Designing a minibinder against a flavin-dependent oxidoreductase

How can a small protein grip a surface that combines a strand's backbone groups, greasy side chains and scattered charges? Covering nonpolar surface is generally favorable, but every polar group taken out of water needs a new partner. That is the problem at this site on an LLM class flavin-dependent oxidoreductase from Pseudomonadota. All structures and binding outcomes here are computed, not measured.

The target sequence, possibly one domain of the protein: MLSRTQPRPDDAPDAALWDIQDPIVDAYLAALPAGCVPRIMGSRSVFVADSRAEAHALAEAGIRRSGLVKEPDGAQTLEMLIRRMDLHVGTPDDVIRSLRADRTLARVTDIACQVHPMDPPHAQTLRSIELIAREVAPALGLR

The starting binder: QKKKKKKEKLKKKVKELFEKFREMLKKNSDLKVFIKFIKEIAKVVPKIDDVIVELRFRKPGGKISLIVDFNGDDEIELEQ

Folding the sequences together gives this model.
Amino acid sequence: MLSRTQPRPDDAPDAALWDIQDPIVDAYLAALPAGCVPRIMGSRSVFVADSRAEAHALAEAGIRRSGLVKEPDGAQTLEMLIRRMDLHVGTPDDVIRSLRADRTLARVTDIACQVHPMDPPHAQTLRSIELIAREVAPALGLR
Amino acid sequence: QKKKKKKEKLKKKVKELFEKFREMLKKNSDLKVFIKFIKEIAKVVPKIDDVIVELRFRKPGGKISLIVDFNGDDEIELEQ
Repeated sequence: MLSRTQPRPDDAPDAALWDIQDPIVDAYLAALPAGCVPRIMGSRSVFVADSRAEAHALAEAGIRRSGLVKEPDGAQTLEMLIRRMDLHVGTPDDVIRSLRADRTLARVTDIACQVHPMDPPHAQTLRSIELIAREVAPALGLR
Repeated sequence: QKKKKKKEKLKKKVKELFEKFREMLKKNSDLKVFIKFIKEIAKVVPKIDDVIVELRFRKPGGKISLIVDFNGDDEIELEQ
């Protein structure tokens, strides 16, 4: 399984997740015996809300609870943190766009959406699950 | 030990609900029904350490599965 986030090397801290994962997929496919059907699962953190403001507020609250935000001067905007933590957060359109931009995700055979990243409230988690199944997955050709 | 016993109790409850939902899905595999079952499972699963809830999709246009993963012990799957 390809992890939903991975540490970056010290000399490339801004590398995209696909820069880490594409070589792993390449090695797997190169080692796959002839006639075997590939099975590649990509895990992603996904949270969808009816508005971007709501999705971002919930992501921010979750990030604050985790203690990962220690930057005192605003050098780390919420959008930078979402990107660095490999989160797919927003409206259905936002999440469709960010998942489509993920180069490794186009190569996987299965997508696993972790649906409660940063432990959002229960009601919003249920709504996110519905939006993923009804709107995000069909737009990506998954339903 | 208390954590492990609570985890096993939750696993048993999830398995019982999944067996019920599998029987109902055999008769009606509509997406609306499957989403209702997802919502019921999400109400039961507490946010305890080492339990993850996922939606899995197989490409192309494949089946949807609801996964409750007990973080390396085993995972329980409900497939549409």

Each trial alters the baseline, the best design so far, and is compared with it. Changes are always in the binder.

What does I38F/R56P do? I38, in the binder's second helix, rests on target I129, and R56, in its first strand, lies against target M41 and A112. The variant underperforms badly in silico and is dropped. No reliable pose emerges. Proline may disrupt the strand, or phenylalanine may crowd the helix contact.

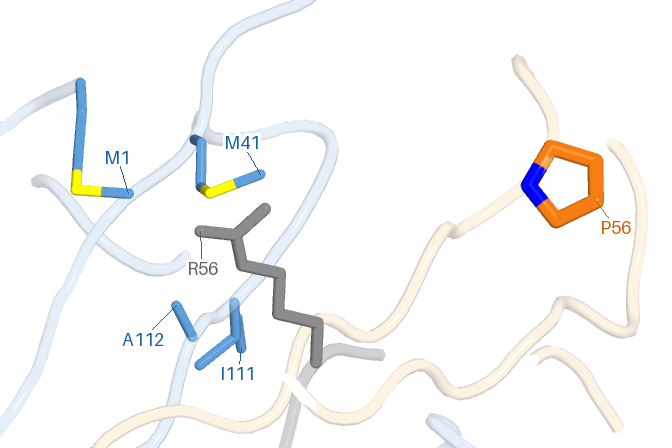
R56P laid onto the earlier design's pose, with the old side chain gray, the new one orange and target M1, M41, I111 and A112 blue. Only one of the repeated predictions is pictured each time, with dashes for its possible hydrogen bonds; the text follows the consensus of the predictions, so the two can differ.

How does K47E/R56K fare? Binder K47, in the helix, has no lasting target contact, while R56 meets target M41 and A112. Predicted binding is about level, so the baseline stays. Binder E47 grazes target H122, K56 adds target D110 to the old contacts, and E54 gains target S43 and Q114, all without evident benefit.

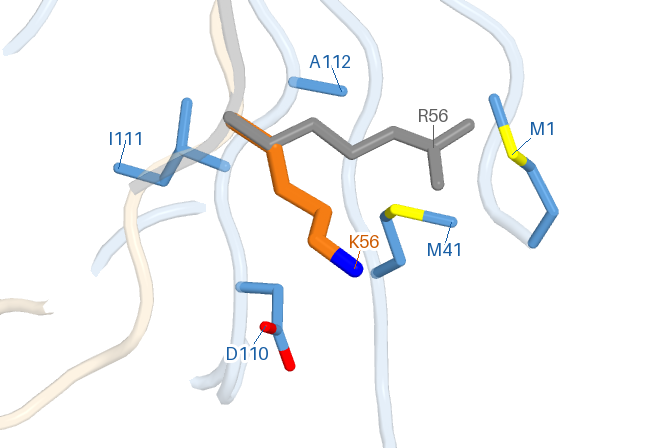
R56K beside target M41, D110 and A112.

What follows from L55G/K59N? In the strand, binder L55 pairs its backbone with target C113 and nestles against V115, I129 and I132. In the following loop, binder K59 hydrogen-bonds to the target backbone at L105 and T109 and lies along V108, I111 and L142. This variant is expected to be a weaker binder and is discarded. It cannot be placed confidently, though both shorter residues plausibly sacrifice packing.

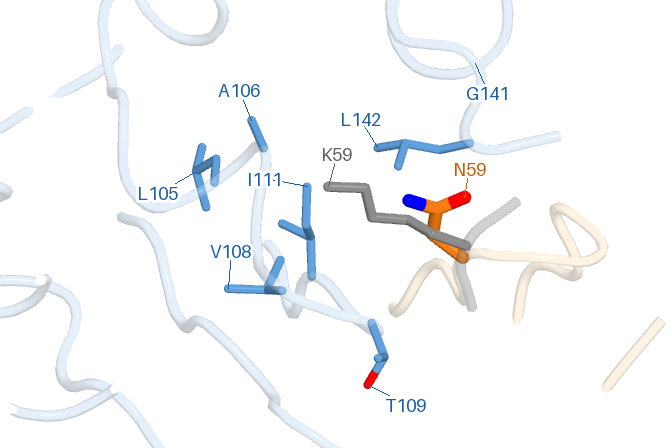
K59N among target L105, V108, T109, I111 and L142.

And L55Y/G61Y? Binder L55 occupies that nonpolar patch, whereas loop residue G61 has no regular target partner. The pair underperforms in silico and is set aside. Its pose is uncertain, so a poor fit for tyrosine's bulk and hydroxyl at position 55 is only a possibility.

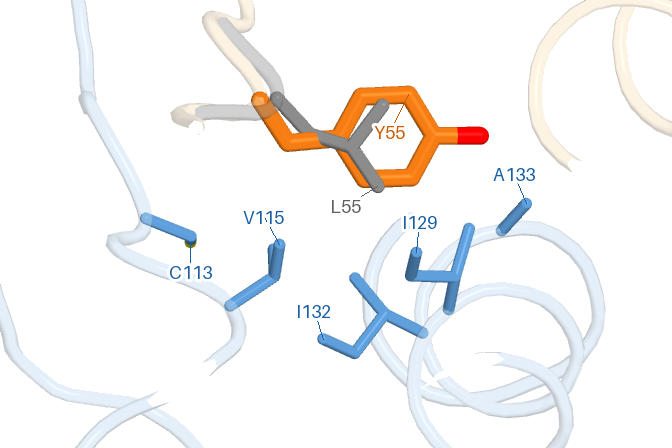
L55Y near target C113, V115, I129 and I132.

Does K47E/I64L matter? Binder K47 holds no steady contact, and I64, in a loop, leans on target R143. The two designs perform alike in silico, and the baseline stands. L64 still meets target R143, suggesting that either side chain serves, while binder V53 trades target V115 for L126 and I129.

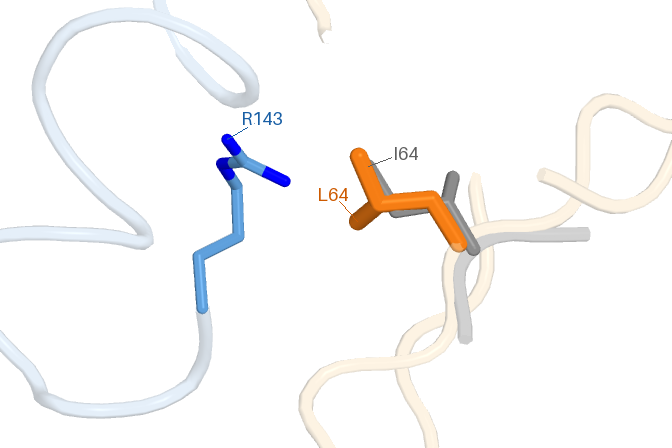
I64L beside target R143.

What about V44I/D49P? Neither binder residue, V44 in the helix or D49 in the next loop, touches the target consistently. The variant outperforms in silico and becomes the baseline. The new residues make no steady contact either, so contacts do not explain the gain. Better internal packing or a stiffer loop might.

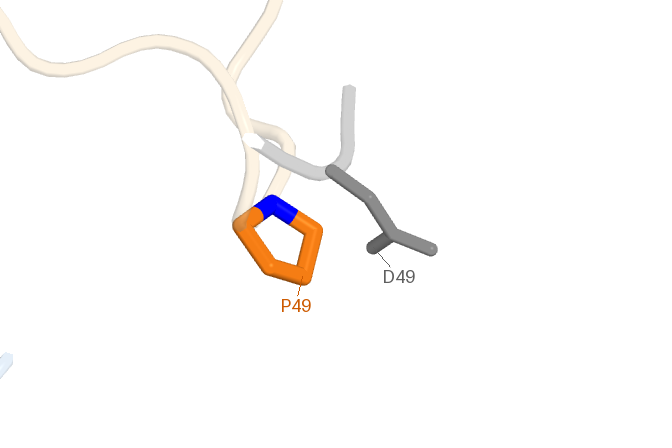
D49P, with the old binder laid onto the new pose and no target residue near enough to draw.

How does R58F/P60N compare? Binder R58, in the strand, forms a salt bridge with target D110 but sits near the like charge of target R39. Binder P60 brushes target T109. A weaker binder is expected, and neither change is kept. F58 lies against target D110 with no charge to offer, and N60 has no stable contact. The lost bridge or a looser loop could be responsible.

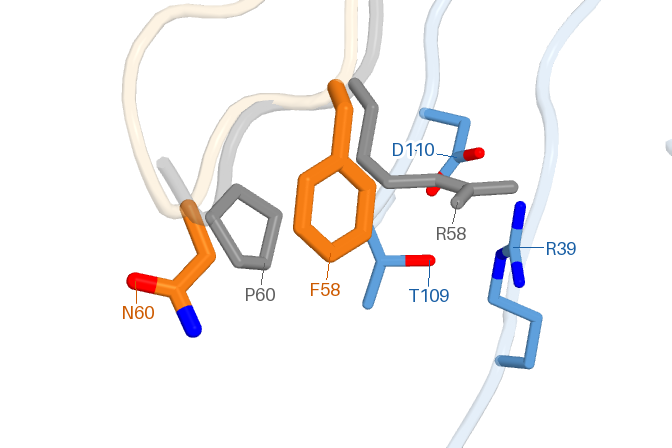
R58F/P60N with target R39, T109 and D110.

What comes of P46H/R56K? Binder P46, in the helix, lacks a steady partner, and R56 now rests on target A112. This design is expected to be a stronger binder and takes over as the baseline. H46 meets target H122, K56 meets target M41 and D110, and binder E54 gains target R4, S43 and Q114. Since R56K appeared earlier in a neutral pair, histidine may be the contributor, but no variant isolates it.

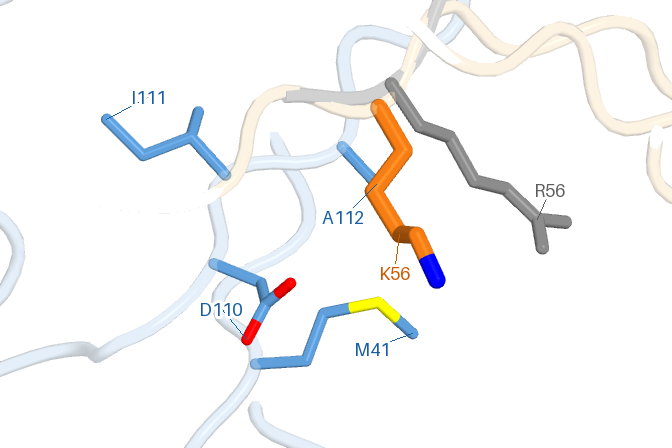
R56K with target M41, D110, I111 and A112.

Where does L31Q/L55P lead? Binder L31, in the helix, touches target A133 and R143, while L55 pairs with target C113 and contacts V115 and I132. The variant underperforms by a wide margin in silico and is rejected. The pose shifts, with Q31 bonding to the backbone of target A133 and P55 retaining a backbone bond to C113. Proline lacks an amide hydrogen, however, and probably suits this strand poorly.

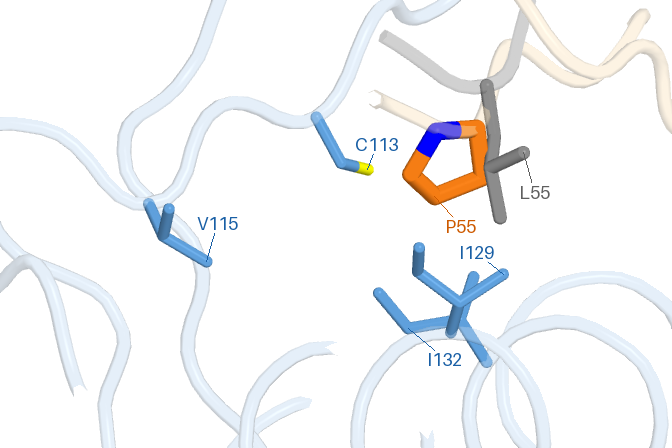
L55P among target C113, V115, I129 and I132.

What is the effect of V51Y/E54I? Binder V51, in a loop, skims target H116. Binder E54 forms a salt bridge with target R4, hydrogen-bonds to S43 and lies across A112, C113 and Q114. Weaker binding is predicted, so the baseline holds. Y51 still only skims H116, and I54 retains just A112, which points to glutamate's lost contacts as the likely cost.

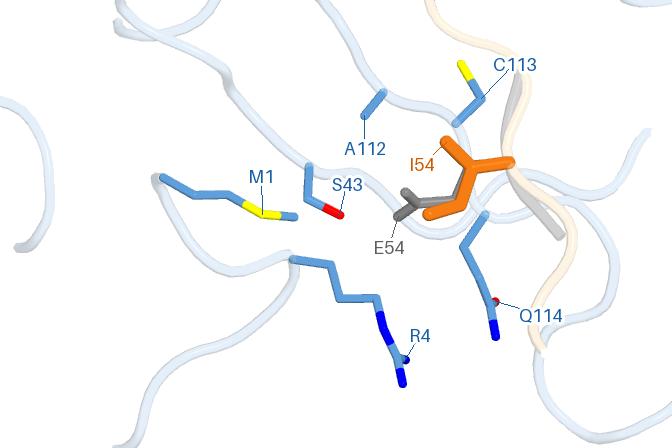
E54I with target R4, S43, A112, C113 and Q114.

How does K56V/K59Y turn out? Binder K56 touches target M41 and D110, and K59 bonds to the target backbone at L105, V108 and T109. The result is expected to be a much weaker binder and is abandoned. There is no dependable pose, but a rigid ring may be unable to reach the backbone oxygens as lysine does.

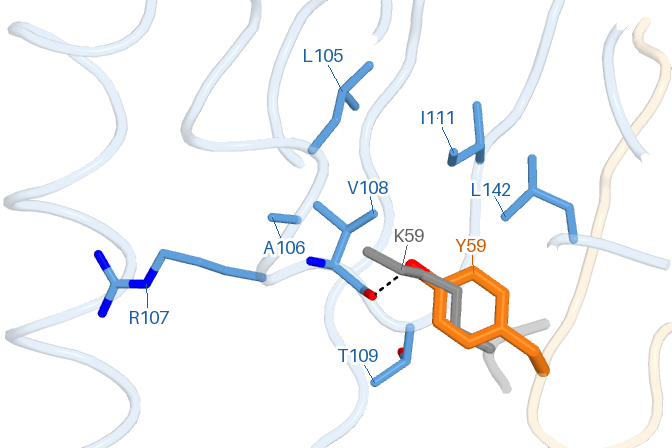
K59Y near target L105, V108, T109, I111 and L142.

What happens with K32D/R58I? Binder K32, in the helix, just reaches target R134, and R58 bridges to target D110 near target R39. The variant outperforms the baseline in silico and replaces it. D32 forms a salt bridge with R134, while I58 only grazes target T109 and D110. The new charge pair and less repulsion from R39 may outweigh the lost bridge. Removing R58 is no guarantee, though, as R58F/P60N shows.

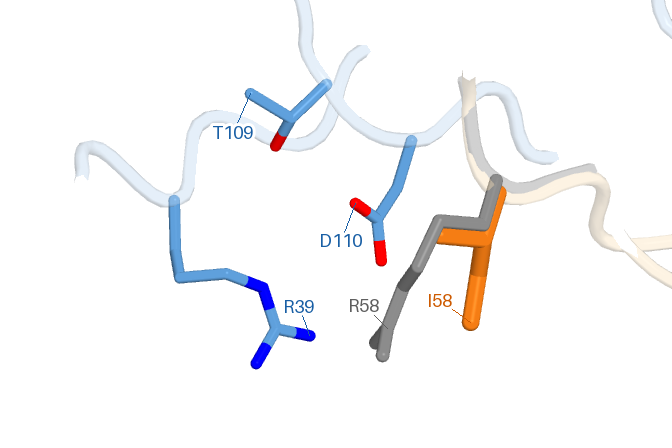
R58I beside target R39, T109 and D110.

Does A42Q/I64A shift the balance? Binder A42, in the helix, lightly touches target H122 and L126, and I64 rests on target A133 and R143. Expected binding hardly moves, and the baseline remains. Q42 settles against H122 and L126, but A64 scarcely reaches R143, so a gain and a loss may cancel.

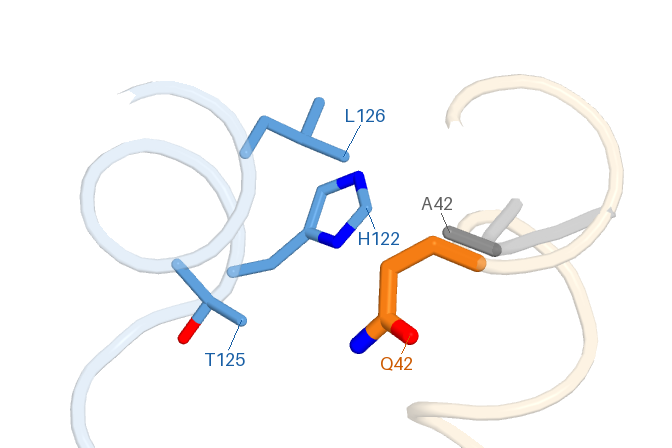
A42Q with target H122, T125 and L126.

What does L31N/N71G bring? Binder L31 leans on target R143, and loop residue N71 has no persistent contact. The pair underperforms in silico and is not carried forward. N31 hydrogen-bonds to R143, G71 gains no partner, and binder L55 loses target I129. A polar bond may be a poor substitute for leucine's packing, although glycine could also loosen the fold.

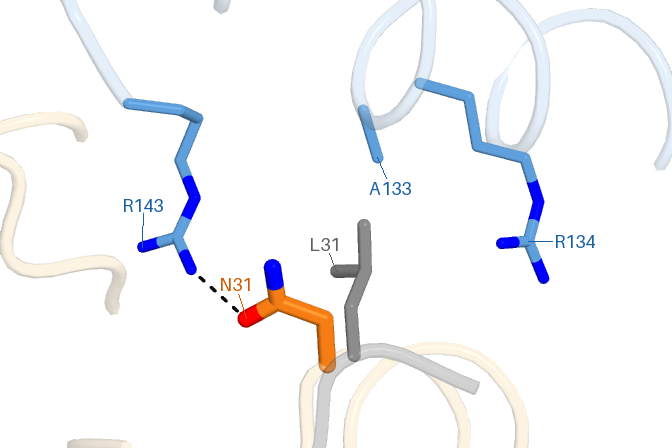
L31N near target A133, R134 and R143.

How about K43N/I64A? Binder K43, in the helix, brushes target H122, and I64 contacts target A133 and R143. The computed result is roughly a tie, leaving the baseline in place. N43 hydrogen-bonds to H122, perhaps offsetting reduced packing on R143 by binder positions 31 and 64.

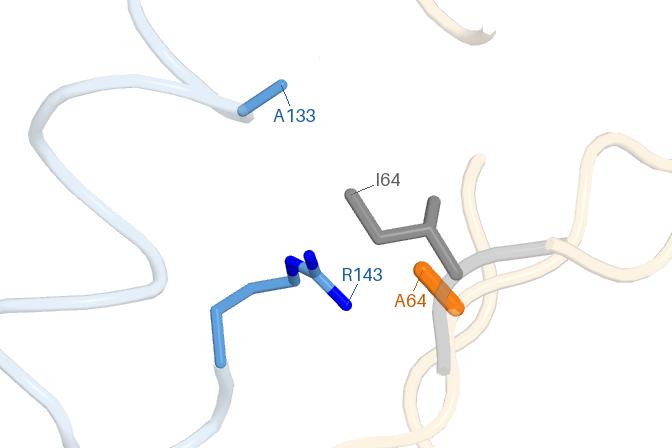
I64A beside target A133 and R143.

What results from L55F/K59R? Binder L55 sits against target V115, I129 and I132, and K59 bonds to target L105, V108 and T109. A far weaker binder is expected, and the baseline is retained. F55 keeps its backbone pairing but exchanges target V115 for A133. R59 loses the L105 bond and the packing on V108, T109 and I111. Although both changes conserve chemical character, one or both positions seem sensitive to shape.

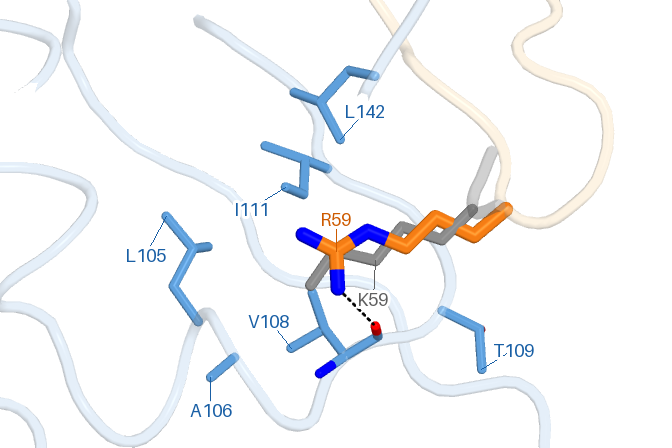
K59R among target L105, V108, T109, I111 and L142.

The best design overall carries K32D/V44I/P46H/D49P/R56K/R58I. It far outperforms the start in silico, and its interface is predicted with confidence.

Its sequence: QKKKKKKEKLKKKVKELFEKFREMLKKNSDLDVFIKFIKEIAKIVHKIPDVIVELKFIKPGGKISLIVDFNGDDEIELEQ

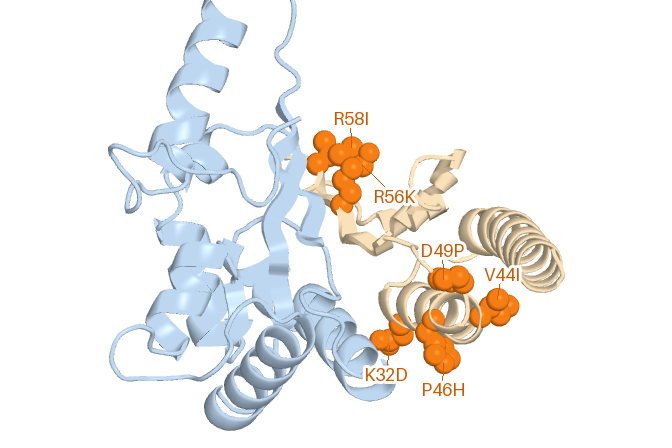
The final complex, with the target pale blue, the binder pale orange and side chains that differ from the start as orange spheres.

What, then, does this target want? The predictions favor a binder strand whose V53, L55 and F57 pair with the target backbone at V115, C113 and I111, with L55 and F57 covering the nonpolar surface around target I132. They favor glutamate at binder position 54, facing target S43 and Q114, and lysine at 59, whose slender chain packs while its tip can reach backbone oxygens.

Along the binder helix, the favored design has nonpolar L31, I35 and I38, histidine at 46 against target H122, and complementary charges: D32 for target R134 and K39 for target E130. Binder positions 42, 43, 47 and 64 appear tolerant, and the salt bridge from 58 seems dispensable. The predictions argue against proline at 55 or 56, glycine or aromatic rings at 55, polar amides at 31, and replacing K59. Because the changes come in pairs, each preference for a single position remains an inference.